Client: The target is a CARD domain-containing protein from Astyanax mexicanus: LPGSPGREPLNCRDESFVDRNRAELVQRVSSVMPLADVLMSRGMLKNEPYSEIQAERTSQAKMRALFRFLKGRNQKVAFFHALKKNEPFLVEELEGERSTN

The starting minibinder is: NPPSADELADLRGMKRNLESAVERGMTEKQLRAKIKLERKDNGGRFPKELDEVFDSALAYFRRVNQ

This is the structural model for those sequences.
Amino acid sequence: LPGSPGREPLNCRDESFVDRNRAELVQRVSSVMPLADVLMSRGMLKNEPYSEIQAERTSQAKMRALFRFLKGRNQKVAFFHALKKNEPFLVEELEGERSTN
Amino acid sequence: NPPSADELADLRGMKRNLESAVERGMTEKQLRAKIKLERKDNGGRFPKELDEVFDSALAYFRRVNQ
């Protein structure tokens, strides 16, 4: 729900998370193609960009390529949700919360 | 095709990223699953270089958890 007093809309916060953490995500996401698959399945990533990401030979290069195509808020929100499902530990750490062991 | 200088830097970064995940509590099963996903993402490229990275990460896991 947008508009809780004193709180950002969720889509703005999800987009801000992605933008703030670009460098960490490039370095720390280890399986990029499942994220690209989600974007493509939702019509948010076309065949040619998908092929460019797939062709990169390191996960870091794949992430850099993915970010070149991740321009819109809706794409970043979808990326964030896919990331949270696939890399929940990484997302939790970057949000400033830790799973205590 | 051998990795470029930039790709070699990425592979060294991949090693550090796996080591950091081990330090944060990744189990051996999780590490091996992540290695399998990385190899699948790379489509069989740099097999020797990736083997070196992954072998080093597994050795690091054993060192930290022994």
């Amino acid at each position: 729900l947008p508009g809780s007093p004193g709180r950002e809309p969720l889509n703005c916060r999800d987009e801000s998370f992605v933008d703030r953490n670009r460098a960490e995500l490039v370095q720390r996401v280890s399986s990029v193609m499942p994220l690209a698959d989600v974007l493509m399945s939702r019509g948010m990533l076309k065949n040619e960009p998908y092929s460019e990401i797939q062709a990169e030979r390191t996960s870091q290069a794949k992430m850099r390529a993915l970010f070149r195509f991740l321009k819109g808020r809706n794409q970043k929100v979808a990326f964030f949700h896919a990331l949270k499902k696939n890399e929940p530990f990484l997302v939790e750490e970057l949000e400033g919360e830790r799973s205590t062991n | 095709n051998p990795p470029s200088a930039d790709e070699l830097a990425d592979l060294r970064g991949m090693k550090r990223n796996l080591e950091s995940a081990v330090e944060r509590g990744m189990t051996e099963k999780q590490l091996r699953a992540k290695i399998k996903l990385e190899r699948k993402d790379n489509g069989g490229r740099f097999p020797k270089e990736l083997d070196e990275v992954f072998d080093s990460a597994l050795a690091y896991f054993r060192r930290v958890n022994q």

Consultant: Every structure here, and every verdict on whether binding rises, falls or holds, is computed rather than measured.

Client: Should I prioritize a binder with glycine in place of Asp10 and lysine in place of Arg24?

Consultant: No, predicted binding falls. Glycine gives up Asp10's hydrogen bond to target Thr58 and salt bridge to target Arg64. Lysine rests against target Glu92 and Glu93 but loses the salt bridge to Glu93. Neither change can be blamed alone.

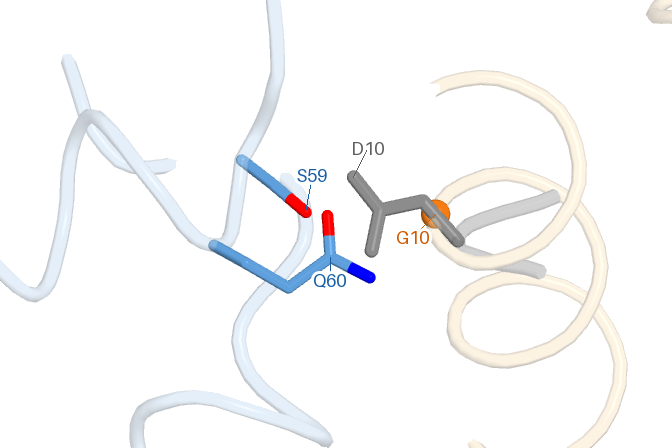
Glycine in place of Asp10 near target Ser59 and Gln60, with the old side chain gray, the new residue orange and the target blue. These views use one predicted model apiece and draw its polar contacts as dashes; the text follows the consensus of the predictions, so the two can differ.

Client: Could tyrosine in place of Asn42 boost affinity?

Consultant: No, it is expected to reduce binding. Asn42 only grazes target Arg57, Thr58 and Lys62. The larger ring finds no lasting partner, and the binder shifts.

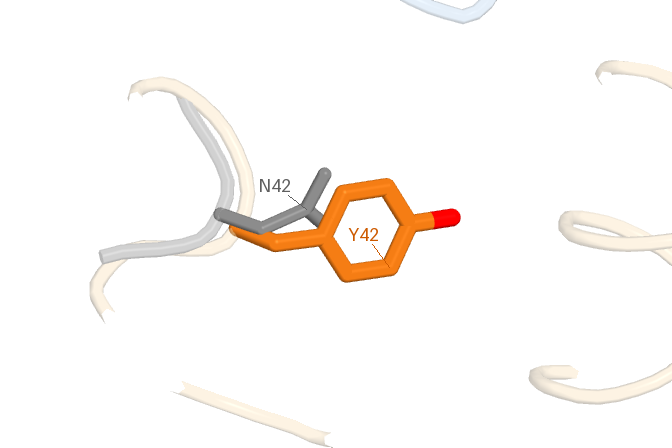
Tyrosine in place of Asn42, with the old binder overlaid on the new pose.

Client: Does leucine in place of Glu7 bind better or worse than the running best?

Consultant: Worse, by prediction. Glu7 lies against target Arg57 and Thr58 and pairs with the arginine's charge. Leucine cannot form that salt bridge and makes no stable contact, which may explain the drop.

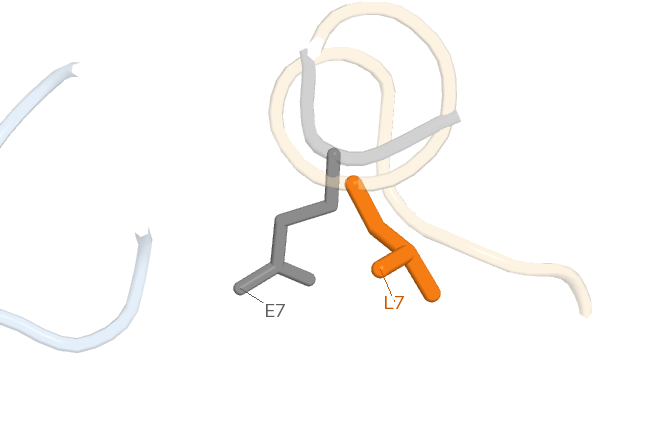
Leucine in place of Glu7, with the old binder overlaid on the new pose.

Client: What is the net effect of glutamine in place of Arg24 with glutamate in place of Asp41?

Consultant: Essentially none is predicted. Gln24 trades a salt bridge for hydrogen bonds to the target backbone at Phe89 and Glu93. Glu41 meets target Ser31 and Pro34 but loses Asp41's hydrogen bond to the backbone of target Val32. The changes may each be neutral, or may cancel.

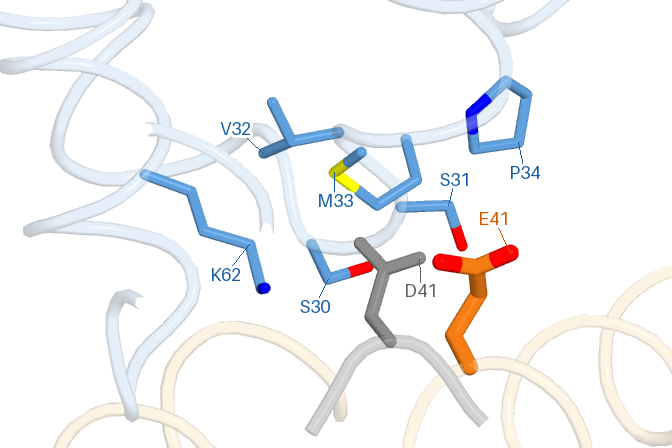
Glutamate in place of Asp41, with target Ser30 through Pro34 and Lys62.

Client: Does aspartate in place of Lys34 deserve priority?

Consultant: No, modelled binding falls sharply. Lys34 hydrogen-bonds to target Ser30 and forms a salt bridge with target Glu87. A short acid might repel that glutamate, though this variant cannot be placed reliably enough to read its contacts.

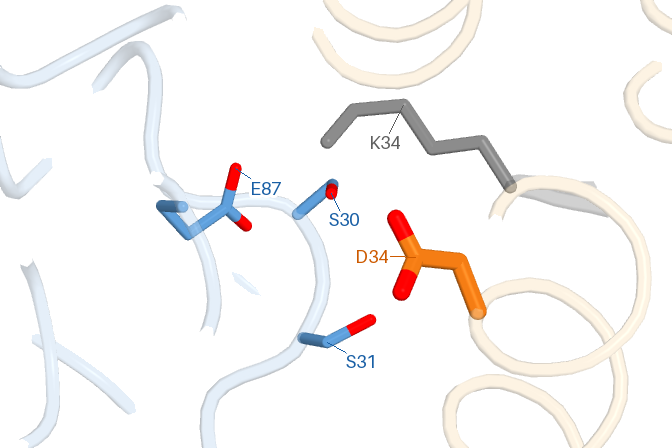
Aspartate in place of Lys34, with target Ser30, Ser31 and Glu87.

Client: Could leucine in place of Gly13 strengthen binding?

Consultant: No, it is predicted to weaken it. Gly13 just brushes target Gln60, while leucine leans on target Gln27 and Arg28 in a shifted pose. A greasy side chain may suit this polar patch poorly.

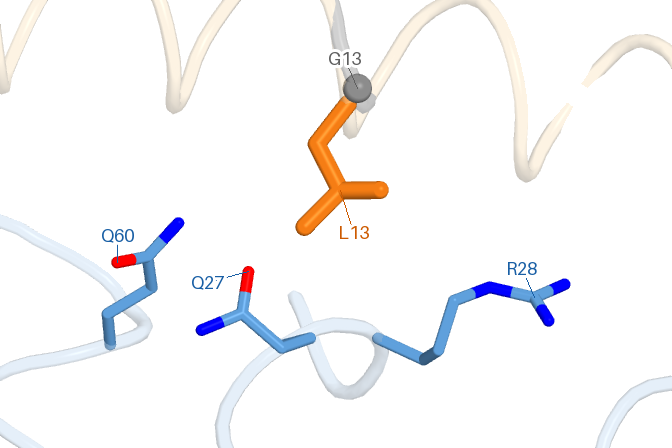
Leucine in place of Gly13, with target Gln27, Arg28 and Gln60.

Client: Tell me whether asparagine in place of Asp41 is better or worse.

Consultant: Neither; computed binding is about equal. Asp41 touches target Ser31, Met33 and Lys62 and bonds to the Val32 backbone, whereas asparagine hydrogen-bonds to Ser31. The negative charge seems dispensable here.

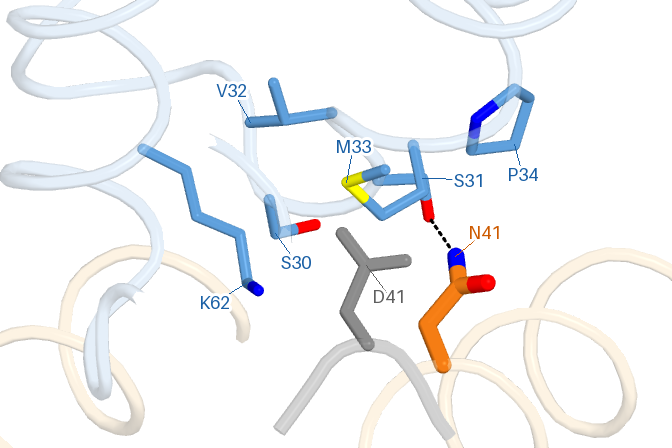
Asparagine in place of Asp41, with target Ser30 through Pro34 and Lys62.

Client: What is the net effect of asparagine in place of Asp10?

Consultant: A predicted loss in binding. The amide stays against target Thr58 and hydrogen-bonds to target Ser59, but the salt bridge to Arg64 and the bonds to Thr58 and Gln60 disappear as the binder moves.

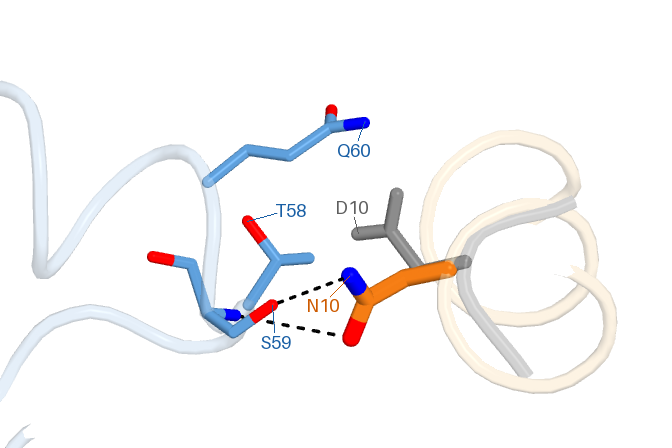
Asparagine in place of Asp10, with target Thr58, Ser59 and Gln60.

Client: Should I prioritize isoleucine in place of Arg24?

Consultant: No, expected binding drops steeply, and no dependable bound arrangement emerges. Arg24 pairs with target Glu93 despite the nearby positive charge of target Arg28. Isoleucine plausibly lacks the reach and polarity for that acidic spot.

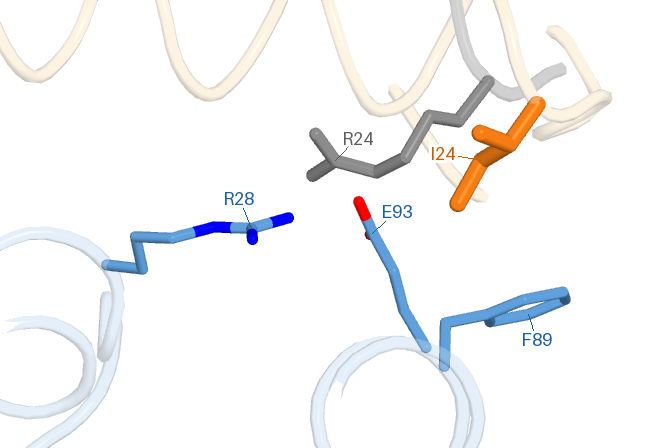
Isoleucine in place of Arg24, with target Arg28, Phe89 and Glu93.

Client: Could asparagine in place of Gly13 boost affinity?

Consultant: Yes, a boost is predicted, and this variant replaces the starting design as the running best. Asn13 hydrogen-bonds to the backbone of target Gln27, which neither glycine nor leucine does, so polarity probably matters more than bulk. The pose shifts too, bringing binder Asp10 onto target Ser59. Binder Asn1 and Pro2 release target Arg57, as in several weaker variants, so those bonds look inessential.

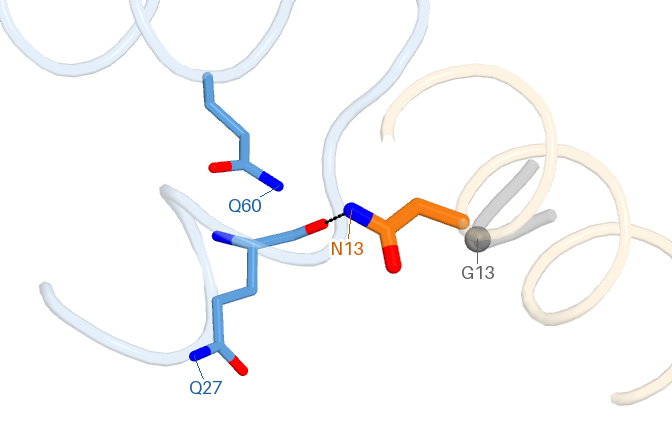
Asparagine in place of Gly13, with target Gln27 and Gln60.

Client: Is serine in place of Arg24 better or worse than this running best?

Consultant: Far worse, in the predictions. Arg24 now lies along target Phe89, Glu92 and Glu93, with a salt bridge to Glu92. Serine scarcely reaches Phe89, again suggesting that length counts. Binder Arg16 also loses its salt bridge to target Glu24.

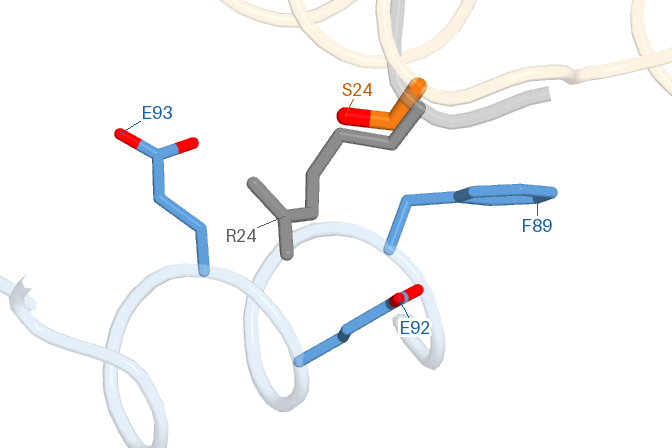
Serine in place of Arg24, with target Phe89, Glu92 and Glu93.

Client: What does valine in place of Met14 do overall?

Consultant: Modelled binding stays about level, so methionine stays. Met14 rests on target Ser30, which the shorter valine hardly reaches, so that contact appears to contribute little.

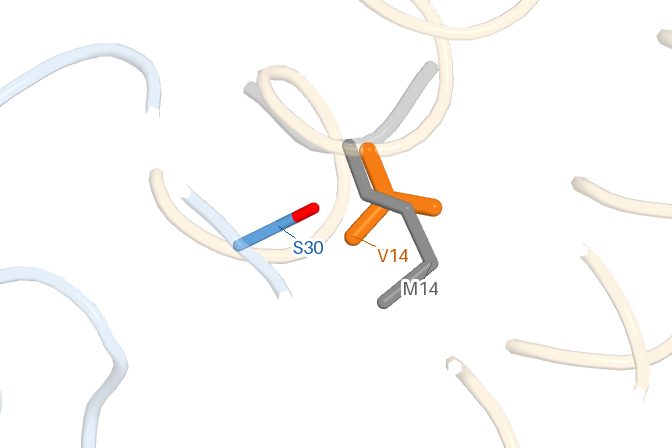
Valine in place of Met14, with target Ser30.

Client: Should threonine in place of Asn17 be a priority?

Consultant: Yes, predicted binding rises, making this the running best. Asn17 sits against target Arg28 and hydrogen-bonds to both its backbone and side chain. Threonine keeps only the side-chain bond, while binder Asp41 gains contact with target Ser31. These contacts do not readily explain the gain.

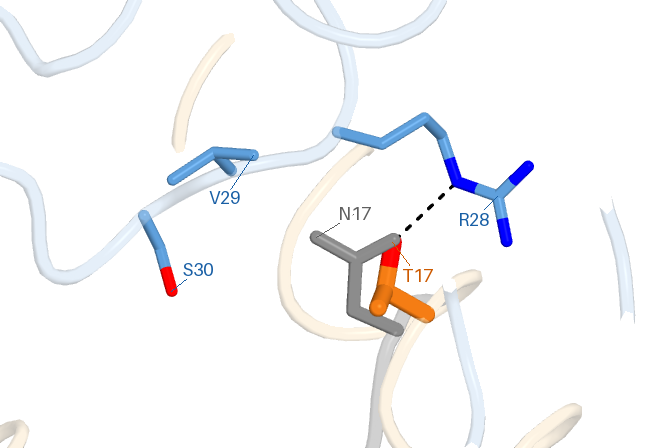
Threonine in place of Asn17, with target Arg28, Val29 and Ser30.

Client: Could asparagine in place of Asp10 boost binding on this background?

Consultant: No, a reduction is again expected. Asp10 here touches target Thr58 and bonds to the backbone and side chain of target Ser59. Asparagine bonds to target Ser59 and Gln60 but gives up the backbone bond and its Thr58 contact. Why that exchange costs anything is unclear.

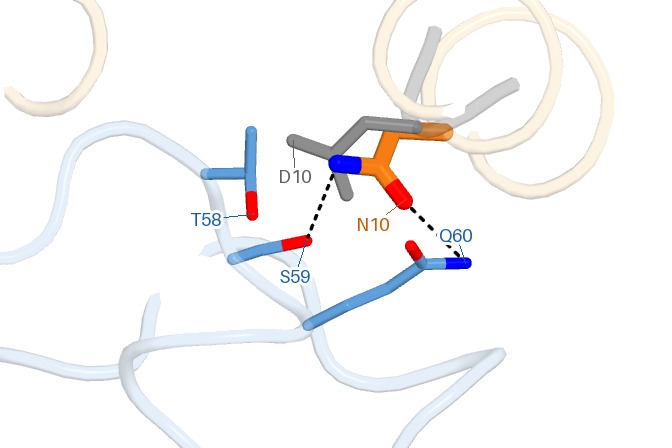
Asparagine in place of Asp10, with target Thr58, Ser59 and Gln60.

Client: Is leucine in place of Arg16, with glutamate in place of Asp41, better or worse?

Consultant: Worse, as computed. Leucine loses Arg16's salt bridge to target Glu24 and its contact with target Arg28. Glu41 adds hydrogen bonds to the target backbone at Val32 and Met33. The lost salt bridge is a plausible cause, but the change at 16 is not tried alone.

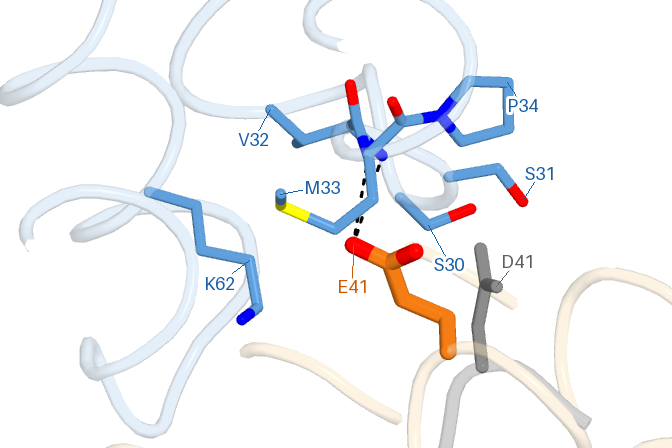
Glutamate in place of Asp41, with target Ser30 through Pro34 and Lys62.

Client: What is the net effect of alanine in place of Asp10 with glutamate in place of Asp41?

Consultant: A predicted gain in binding, and both changes enter the running best. Alanine drops Asp10's hydrogen bonds and only skims target Ser59 and Gln60, while Glu41 reaches target Pro34 as well as Ser31. Binder Asp6 gains a backbone hydrogen bond to target Gln60, and binder Asn13 settles against target Arg28. Both new residues favor helices more than aspartate does, which may help, but neither can take the credit alone.

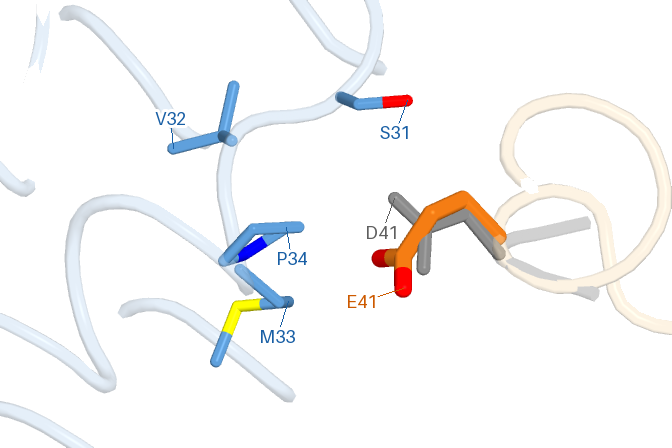
Glutamate in place of Asp41, with target Ser31 through Pro34.

Client: Which design is best overall?

Consultant: That variant, predicted to bind far better than the start. It carries Ala10, Asn13, Thr17 and Glu41: NPPSADELAALRNMKRTLESAVERGMTEKQLRAKIKLERKENGGRFPKELDEVFDSALAYFRRVNQ

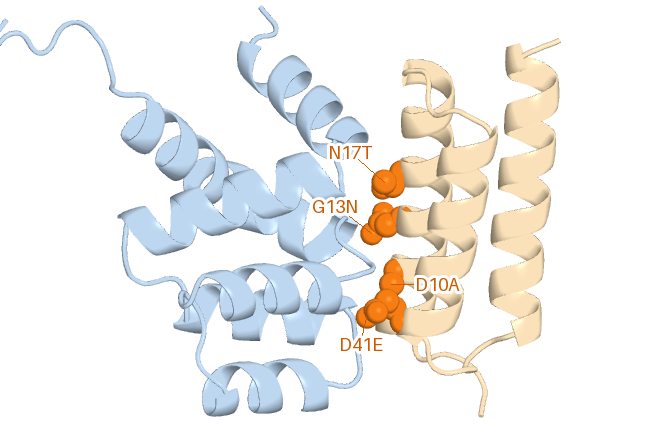
The final complex, with the target pale blue, the binder pale orange and side chains that differ from the start as orange spheres.

Client: What does this target want from a binder?

Consultant: The predictions favor a largely polar face on two helices. On the binder's first helix, they favor an amide at 13 for the backbone of target Gln27, threonine at 17 for target Arg28, and long, positive arginines at 16 and 24 for target Glu24 and Glu92, respectively.

On the second helix, they favor a positive Lys34 opposite target Glu87. The best design also has Glu38 hydrogen-bonding to target Ser30 and Ser31, Leu37 against target Ser31 and Pro34, and binder Ala21, Met26 and Gln30 around target Phe89, though no variant probes these. Binder positions 14 and 41 look more tolerant, and alanine at 10 is supported only together with Glu41.

The predictions argue most strongly against aspartate at 34 and isoleucine or serine at 24. They also disfavor leucine at 7, 13 and possibly 16, tyrosine at 42 and asparagine at 10.